Biochemist: The target is a YbaK/aminoacyl-tRNA synthetase-associated domain-containing protein from Vibrio: MKTNPIIQTRITQYLSEQQVPFHLLPHKTPAISIEDAARQRGISPSMMVKCILLKDMGGCYVLACVSGNDQTDPRKVRAVLSSRRITCASAQEVESVTGYSIGCVAPILLNTTIPIIFDKKIISLEHVTISSGSNMAGVELNLDDLLKLASPTISEISRQNPTQN

The starting design is a 79-residue minibinder: QAFRARLSEAESERVVAAVRSGRPSAPWTLVRVRLADGTFRGLFDREIQLVYVVEDGRAQVMPYRRLRRRGPRAVEILR

Predicted starting complex, target first:
């Protein structure tokens, strides 16, 4: 009953239909940041897949995904796309292109077919969490299952972290 | 089920070139990778614990720990 019981999202329904094992990680309050979501889910931000919608000057979109511990490096994303300039998409563009609200973007079930790039560091994880599409829950699943569903291109797109310890 | 993820075209070209040269630069080490569907040449990146495999001129990537679980012969250092 939780949901809060009344909350079903396109993502949880899809995962159930695909018989993909997952755990719903409910929040007590709407998540307001990656750190807040990690705290409410009881996990390290390193297990979270943080997605950002970018666009180039030609109006083409890409979904760039990095670990919650990392920041996306737009220069490295430009290199993947052979593009000269990339900026963040607006909140309205996020909703129309992906079907999710800002802060709730998952790398599956996007409204528009666009390139999805996962940072190399995500590949080292065994289990990950993604947005449920709601700010009231995350979803934990096996990385291999997420890779199969999202079919991303893998590249180094995160900023180098000067302290790894 | 060992799923191999696709690299970007630019990174795939760099991996393929390094494997074909036989002399990859750090942090890469040349390896042989034994998978269920065959044996492939590839690279091991010890710093981030990823293994790349080359098949038909394209490179794919997977975590080293997945291969380590299959036994010591799953990834064999060549150089």

Where do they meet?

Structural biologist: The binder lies against the target strand from Thr153 to Ser155, the stretch from Lys120 to Glu126, and a helix bearing Asp144, Leu147 and Lys148. Every structure and outcome here is computed, not measured.

Biochemist: The first round changes binder phenylalanine 3 to tyrosine and alanine 10 to arginine. Loop residue Phe3 rests against target Leu147 and Lys148; Ala10, in the first helix, has no lasting partner. I'm curious whether the target ends up bound more firmly.

Structural biologist: Yes, more firmly, by prediction, making this the running best. Tyr3 keeps both contacts, and Arg10 grazes target Ala79. The longer reach may help, but neither mutation is tested alone.

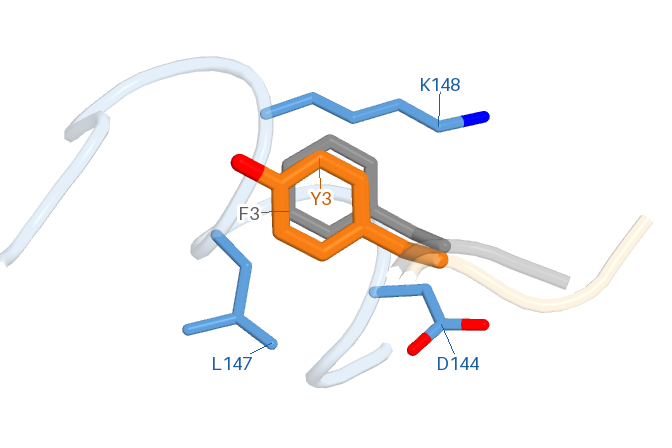
Phenylalanine 3 to tyrosine beside target Asp144, Leu147 and Lys148, with the old side chain gray, the new one orange and target residues blue. Each close-up shows one of several predicted models, with close polar atoms joined by dashes; the description keeps to bonds found in a majority of the models.

Biochemist: Next come tyrosine 3 to proline, removing that ring, and leucine 50 to isoleucine, where the third strand meets target Lys120 and Ile123. Does this variant hold on more tightly?

Structural biologist: Seemingly not; its predicted grip stays similar, so neither is kept. Pro3 loses steady contact, while Ile50 retains both partners. Either the ring contributes little or isoleucine offsets its loss.

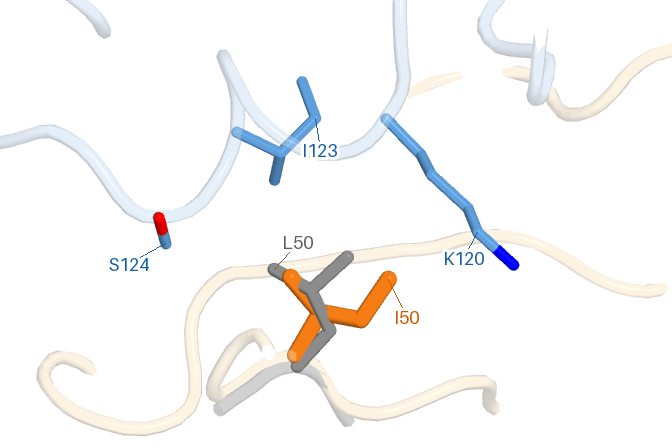
Leucine 50 to isoleucine beside target Lys120, Ile123 and Ser124.

Biochemist: Weaker or stronger: serine 8 to threonine with leucine 50 to valine? Loop residue Ser8 hydrogen-bonds to target Ser155 and pairs backbones with Ile154; binder Leu50 sits as before.

Structural biologist: Much weaker in the prediction, with no reliable placement on the target. Threonine's branch might crowd the backbone pairing, or valine might be too short for its patch.

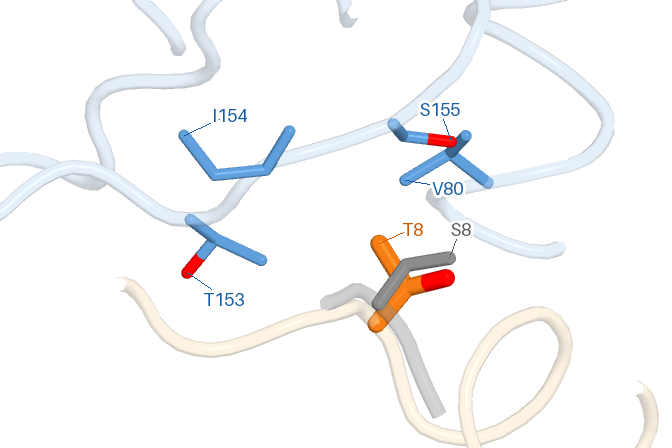
Serine 8 to threonine beside target Val80, Thr153, Ile154 and Ser155.

Biochemist: Is binding worse or better with arginine 6 to proline and valine 75 to leucine? Loop residue Arg6 pairs backbones with target Ile154; Val75, in the fifth strand, makes no regular contact.

Structural biologist: Neither; predicted binding is about unchanged, and the running best stays. Leu75 also lacks a partner. Pro6 keeps the backbone bond, presumably through its carbonyl, since proline has no amide hydrogen.

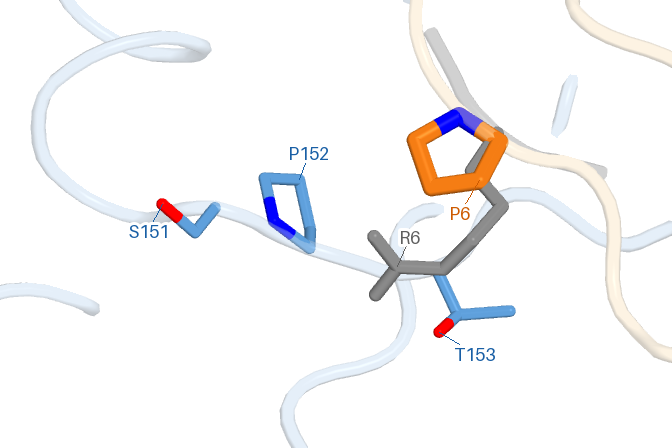
Arginine 6 to proline beside target Ser151, Pro152 and Thr153.

Biochemist: Do methionine 62 to leucine and arginine 66 to asparagine leave binding intact? Fourth-strand Met62 brushes target Ile123; Arg66, in the second helix, forms salt bridges with target Glu126 and Asp144.

Structural biologist: Yes, and predicted binding improves, so both carry forward. Leu62 has no steady contact. Asn66 hydrogen-bonds to target Asp144, which gains a salt bridge from binder Arg65. Perhaps a smaller neighbor gives Arg65 room.

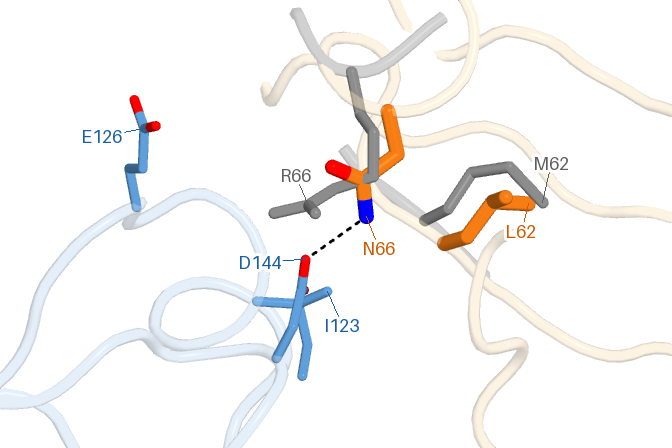
Arginine 66 to asparagine and methionine 62 to leucine, with target Ile123, Glu126 and Asp144.

Biochemist: Now glutamate 11 to leucine and arginine 65 to tyrosine. First-helix Glu11 salt-bridges target Lys120 and hydrogen-bonds to Ser155 and the Glu156 backbone. Binder Arg65, besides its bridge, touches target Glu126 and bonds to the backbone from Ile123 to Leu125. Is the target held more firmly?

Structural biologist: No, far less firmly, as modelled. Leu11 only skims target Ile154 and Ser155. Tyr65 contacts target Leu125 and Glu126 but loses the bridge and most backbone bonds. Binder Tyr52 and Ser8 also let go of target Lys120 and Val80, respectively. Losing polar contacts at both sites probably explains it.

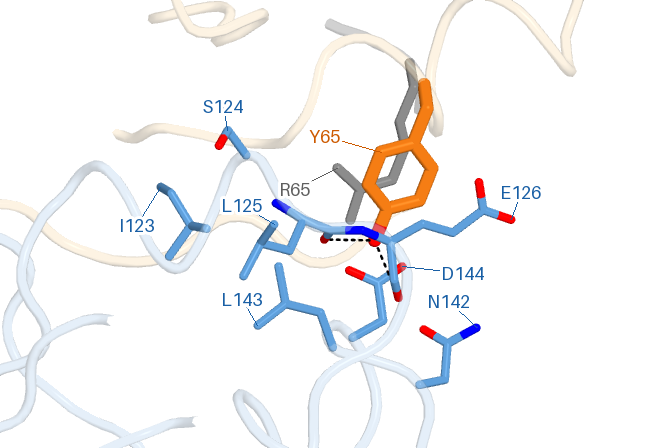
Arginine 65 to tyrosine beside target Ile123 through Glu126 and Asp144.

Biochemist: Take glutamate 11 to isoleucine, at that same polar site, with tyrosine 52 to alanine. Third-strand Tyr52 leans on target Lys120 and hydrogen-bonds to it. Does this variant grip more tightly?

Structural biologist: Seemingly not; its computed grip loosens sharply, and no convincing complex emerges. Neither new side chain can hydrogen-bond, a plausible cause.

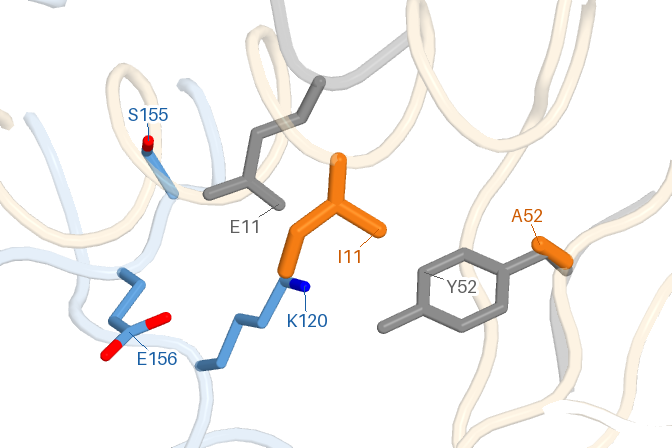
Glutamate 11 to isoleucine and tyrosine 52 to alanine, overlaid on the earlier pose, with target Lys120, Ser155 and Glu156.

Biochemist: Weaker or stronger: leucine 7 to valine with glutamate 11 to asparagine? Loop residue Leu7 lies against target Ile154, and Glu11 has its same partners.

Structural biologist: Predicted to be far weaker, with the binder's position uncertain. Asparagine is polar but neutral, so the charge may matter, although shortening Leu7 could also hurt.

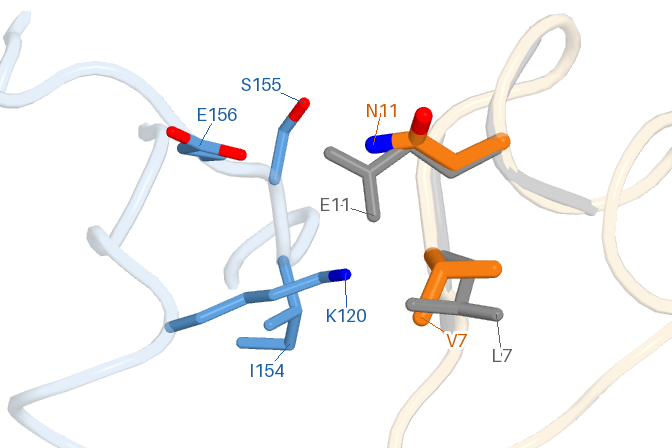
Glutamate 11 to asparagine and leucine 7 to valine, overlaid on the earlier pose, with target Lys120 and Ile154 through Glu156.

Biochemist: Is binding worse or better with glutamate 11 to lysine and arginine 65 to methionine, replacing the salt-bridge partners of target Lys120 and Asp144?

Structural biologist: Much worse, by prediction. The binder sits differently, with Lys11 bridging to target Asp144 and Met65 holding nothing steadily. Reversing one charge and removing the other probably undermines the original orientation.

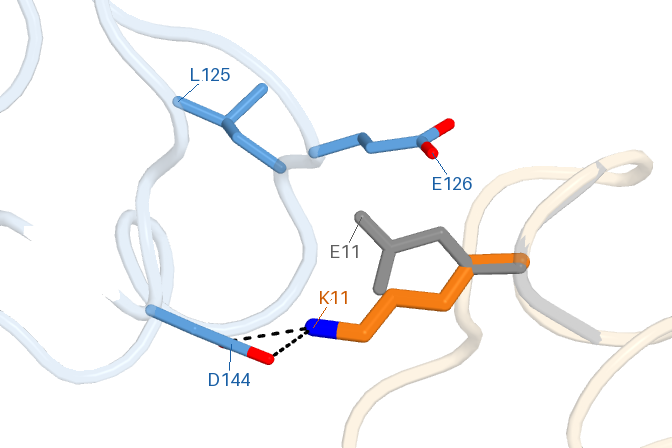
Glutamate 11 to lysine, with the old binder overlaid on the new pose, beside target Leu125, Glu126 and Asp144.

Biochemist: Do arginine 6 to leucine and arginine 69 to glutamine leave binding intact? Arg6 currently hydrogen-bonds to target Thr153 as well as Ile154; second-helix Arg69 salt-bridges target Glu126.

Structural biologist: No, predicted binding is badly impaired, leaving no trustworthy arrangement. Since proline is tolerated at position 6, I suspect the loss of Arg69's charge, though leucine could bring its own problem.

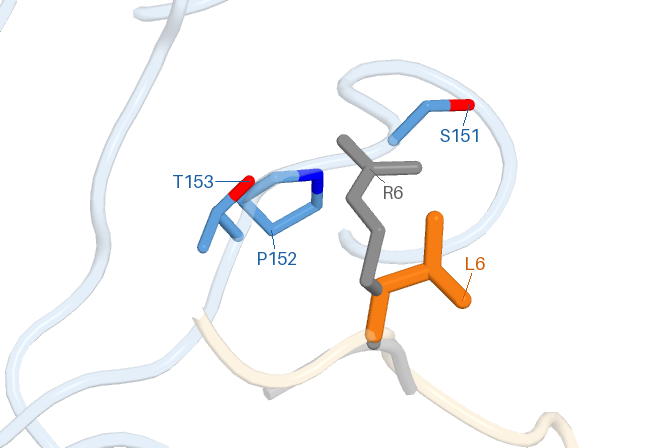
Arginine 6 to leucine beside target Ser151, Pro152 and Thr153.

Biochemist: Arginine 6 to proline returns, now with isoleucine 48 to leucine. Loop residue Ile48 touches target Lys120 and bonds through its backbone to target Ser124. I'd appreciate your insight: is the target bound more firmly?

Structural biologist: Yes, more firmly in the model, and both join the running best. Pro6 keeps the backbone pairing and Leu48 both contacts. Yet the bond to target Thr153 disappears, along with Glu11's hydrogen bond to target Ser155 and Arg65's bridge. The contacts don't explain the gain.

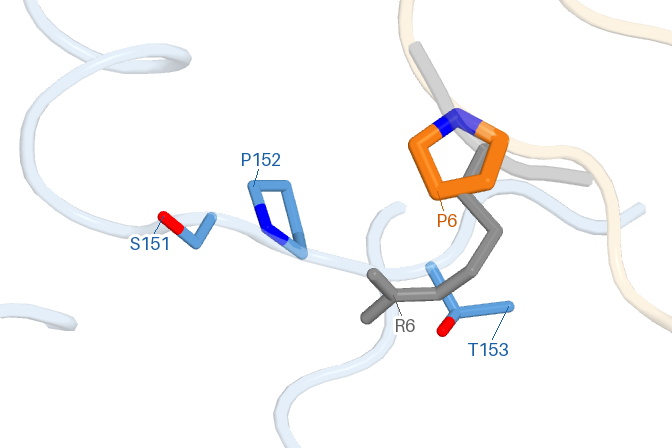
Arginine 6 to proline near target Ser151, Pro152 and Thr153.

Biochemist: Arginine 46 to glutamate and leucine 78 to aspartate alter loop residues without steady target partners. Does that variant hold on more tightly?

Structural biologist: Seemingly not; its expected grip is similar, and neither is retained. Both acids stay out of the interface, which probably explains the indifference.

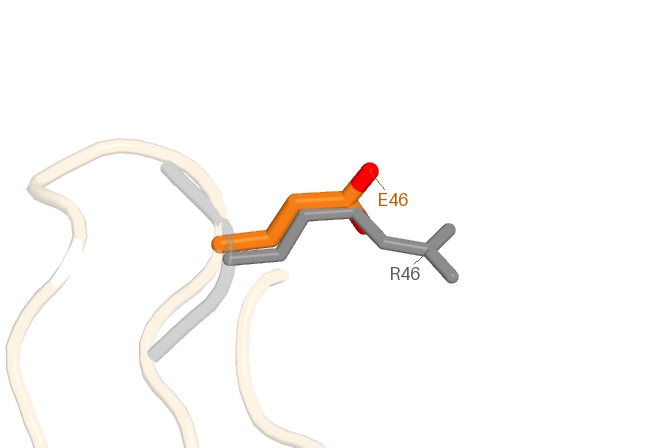
Arginine 46 to glutamate, with no target residue near enough to draw.

Biochemist: Weaker or stronger: glutamate 11 to aspartate with tyrosine 64 to lysine? Glu11 still contacts target Lys120, Ser155 and Glu156; second-helix Tyr64 has no consistent partner.

Structural biologist: Weaker, as predicted. Asp11 keeps those partners and regains the Ser155 hydrogen bond, while Lys64 reaches target Ser124. Packing grows around target Ile123 and Asp144, but binder Tyr52 leaves target Lys120. These mixed changes offer no clear cause.

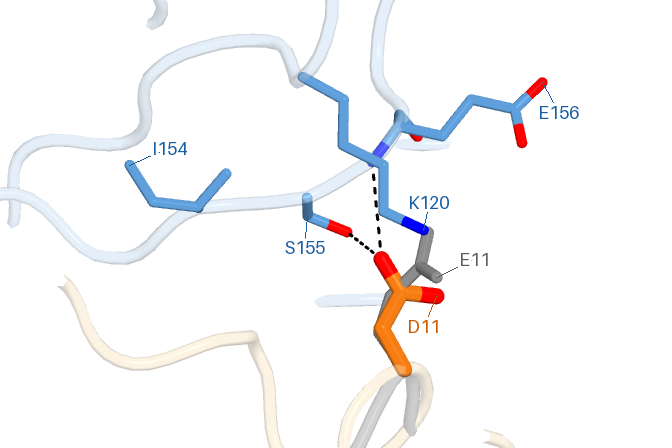
Glutamate 11 to aspartate beside target Lys120 and Ile154 through Glu156.

Biochemist: Is binding worse or better with tyrosine 52 to histidine and proline 63 to isoleucine? Tyr52 holds target Lys120, and fourth-strand Pro63 lightly touches target Ile123 and Asp144.

Structural biologist: Far worse in the prediction, with no dependable docking. Histidine may not reach as tyrosine does, or proline's rigidity may be needed just before the second helix.

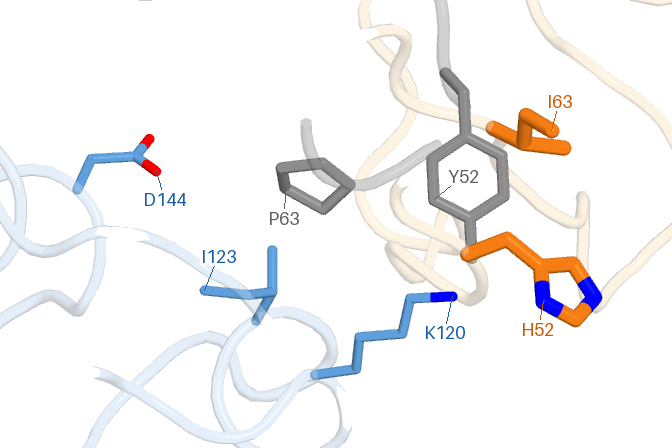
Tyrosine 52 to histidine and proline 63 to isoleucine, overlaid on the earlier pose, with target Lys120, Ile123 and Asp144.

Biochemist: Does glutamate 11 to aspartate with leucine 50 to isoleucine leave binding intact? Glu11 sits as before; Leu50 now rests on target Ile123 and Ser124.

Structural biologist: Yes, and it improves predicted binding; both are kept. Asp11 hydrogen-bonds to target Ser155 and the Glu156 backbone, while Ile50, Val61 and Pro63 gather around target Ile123. The salt bridge and Tyr52 hydrogen bond to target Lys120 go, as does Leu7's packing. Like charges also separate: binder position 11 from target Glu156, and binder Arg14 from target Lys120. That relief may help, but it also occurs in the Lys64 variant, so the accompanying mutation seems to matter.

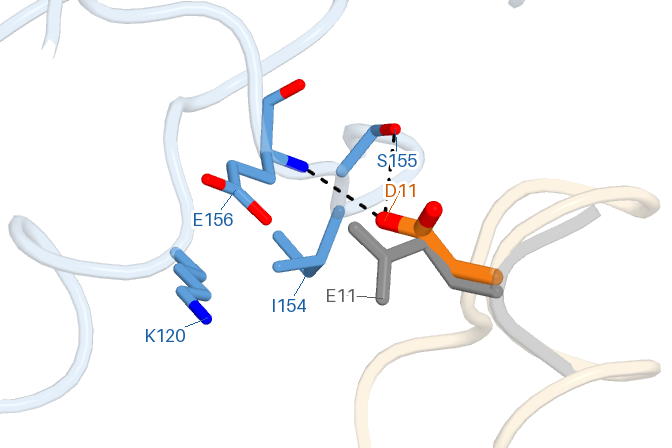
Glutamate 11 to aspartate near target Lys120, Ile154, Ser155 and Glu156.

Biochemist: Consider arginine 10 to lysine and leucine 48 to phenylalanine. Arg10 lies against target Ala79; Leu48 contacts target Lys120 and Ser124. Is the target held more firmly than by the running best?

Structural biologist: No, much less firmly, by prediction. Lys10 merely grazes target Ala79. Phe48 covers target Lys120 and Lys121 but loses its bond to Ser124, although binder Arg65 gains one there and Leu7 regains target Ile154. The bulky ring may displace its loop.

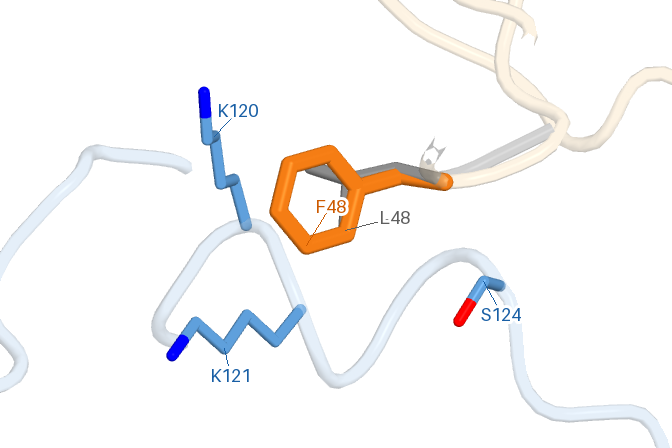
Leucine 48 to phenylalanine beside target Lys120, Lys121 and Ser124.

Biochemist: Does the variant with tyrosine 3 to lysine and valine 61 to leucine hold more tightly? Tyr3 meets target Leu147 and Lys148; fourth-strand Val61 meets target Ile123 and Ile154.

Structural biologist: Seemingly not; its modelled grip loosens greatly. Lys3 touches only target Lys148, Leu61 keeps both partners, and Leu7 again reaches target Ile154. The Pro3 variant tolerates losing the ring, so repulsion between lysines or crowding by Leu61 seems likelier than lost packing alone.

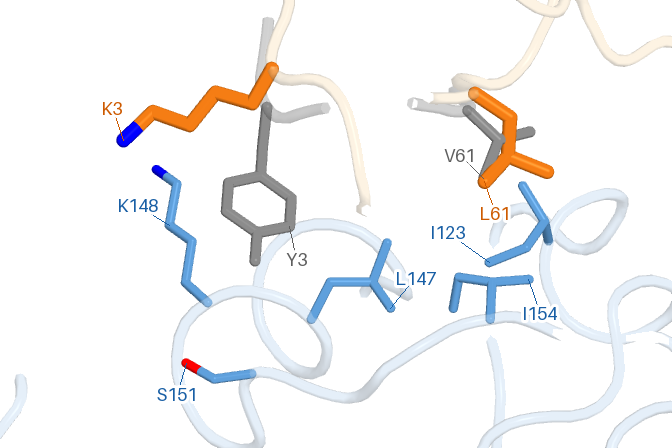
Valine 61 to leucine and tyrosine 3 to lysine, with target Ile123, Leu147, Lys148 and Ile154.

Biochemist: Which design is best overall?

Structural biologist: The one carrying Tyr3, Pro6, Arg10, Asp11, Leu48, Ile50, Leu62 and Asn66. It is predicted to bind far better than the start, with a confidently modelled interface: QAYRAPLSERDSERVVAAVRSGRPSAPWTLVRVRLADGTFRGLFDRELQIVYVVEDGRAQVLPYRNLRRRGPRAVEILR

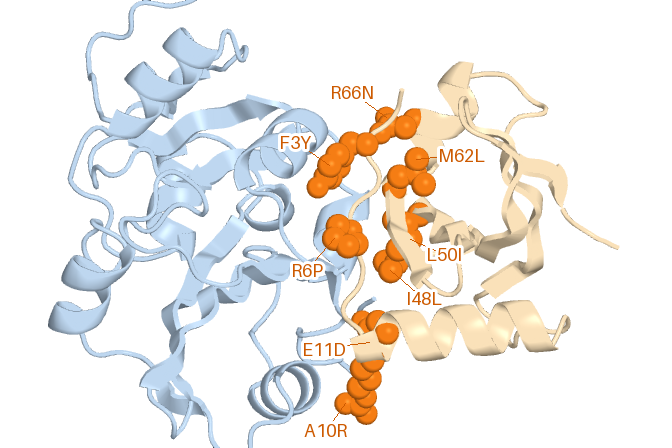
The final complex, with the target pale blue, the binder pale orange and side chains that differ from the start as orange spheres.

Biochemist: What does this target want from a binder?

Structural biologist: The predictions favor backbone pairing from binder positions 6 and 8 to target Ile154, with serine at 8 and an acid at 11 engaging target Ser155. They favor compact nonpolar Ile50, Val61 and Pro63 around target Ile123, and leucine at 48 against target Lys120. The target's acidic Glu126 and Asp144 suit arginines at 65 and 69, with asparagine at 66. At the edges, Tyr3 covers target Leu147 and Lys148, and Arg10 reaches target Ala79.

Because mutations come in pairs, individual blame is tentative. Still, the predictions argue against neutral or positive residues at 11, removing the charge at 65 or 69, and replacing Tyr52. They also suggest caution with branching at 8, a ring at 48, a shorter side chain at 50, a larger one at 61, and lysine at 3.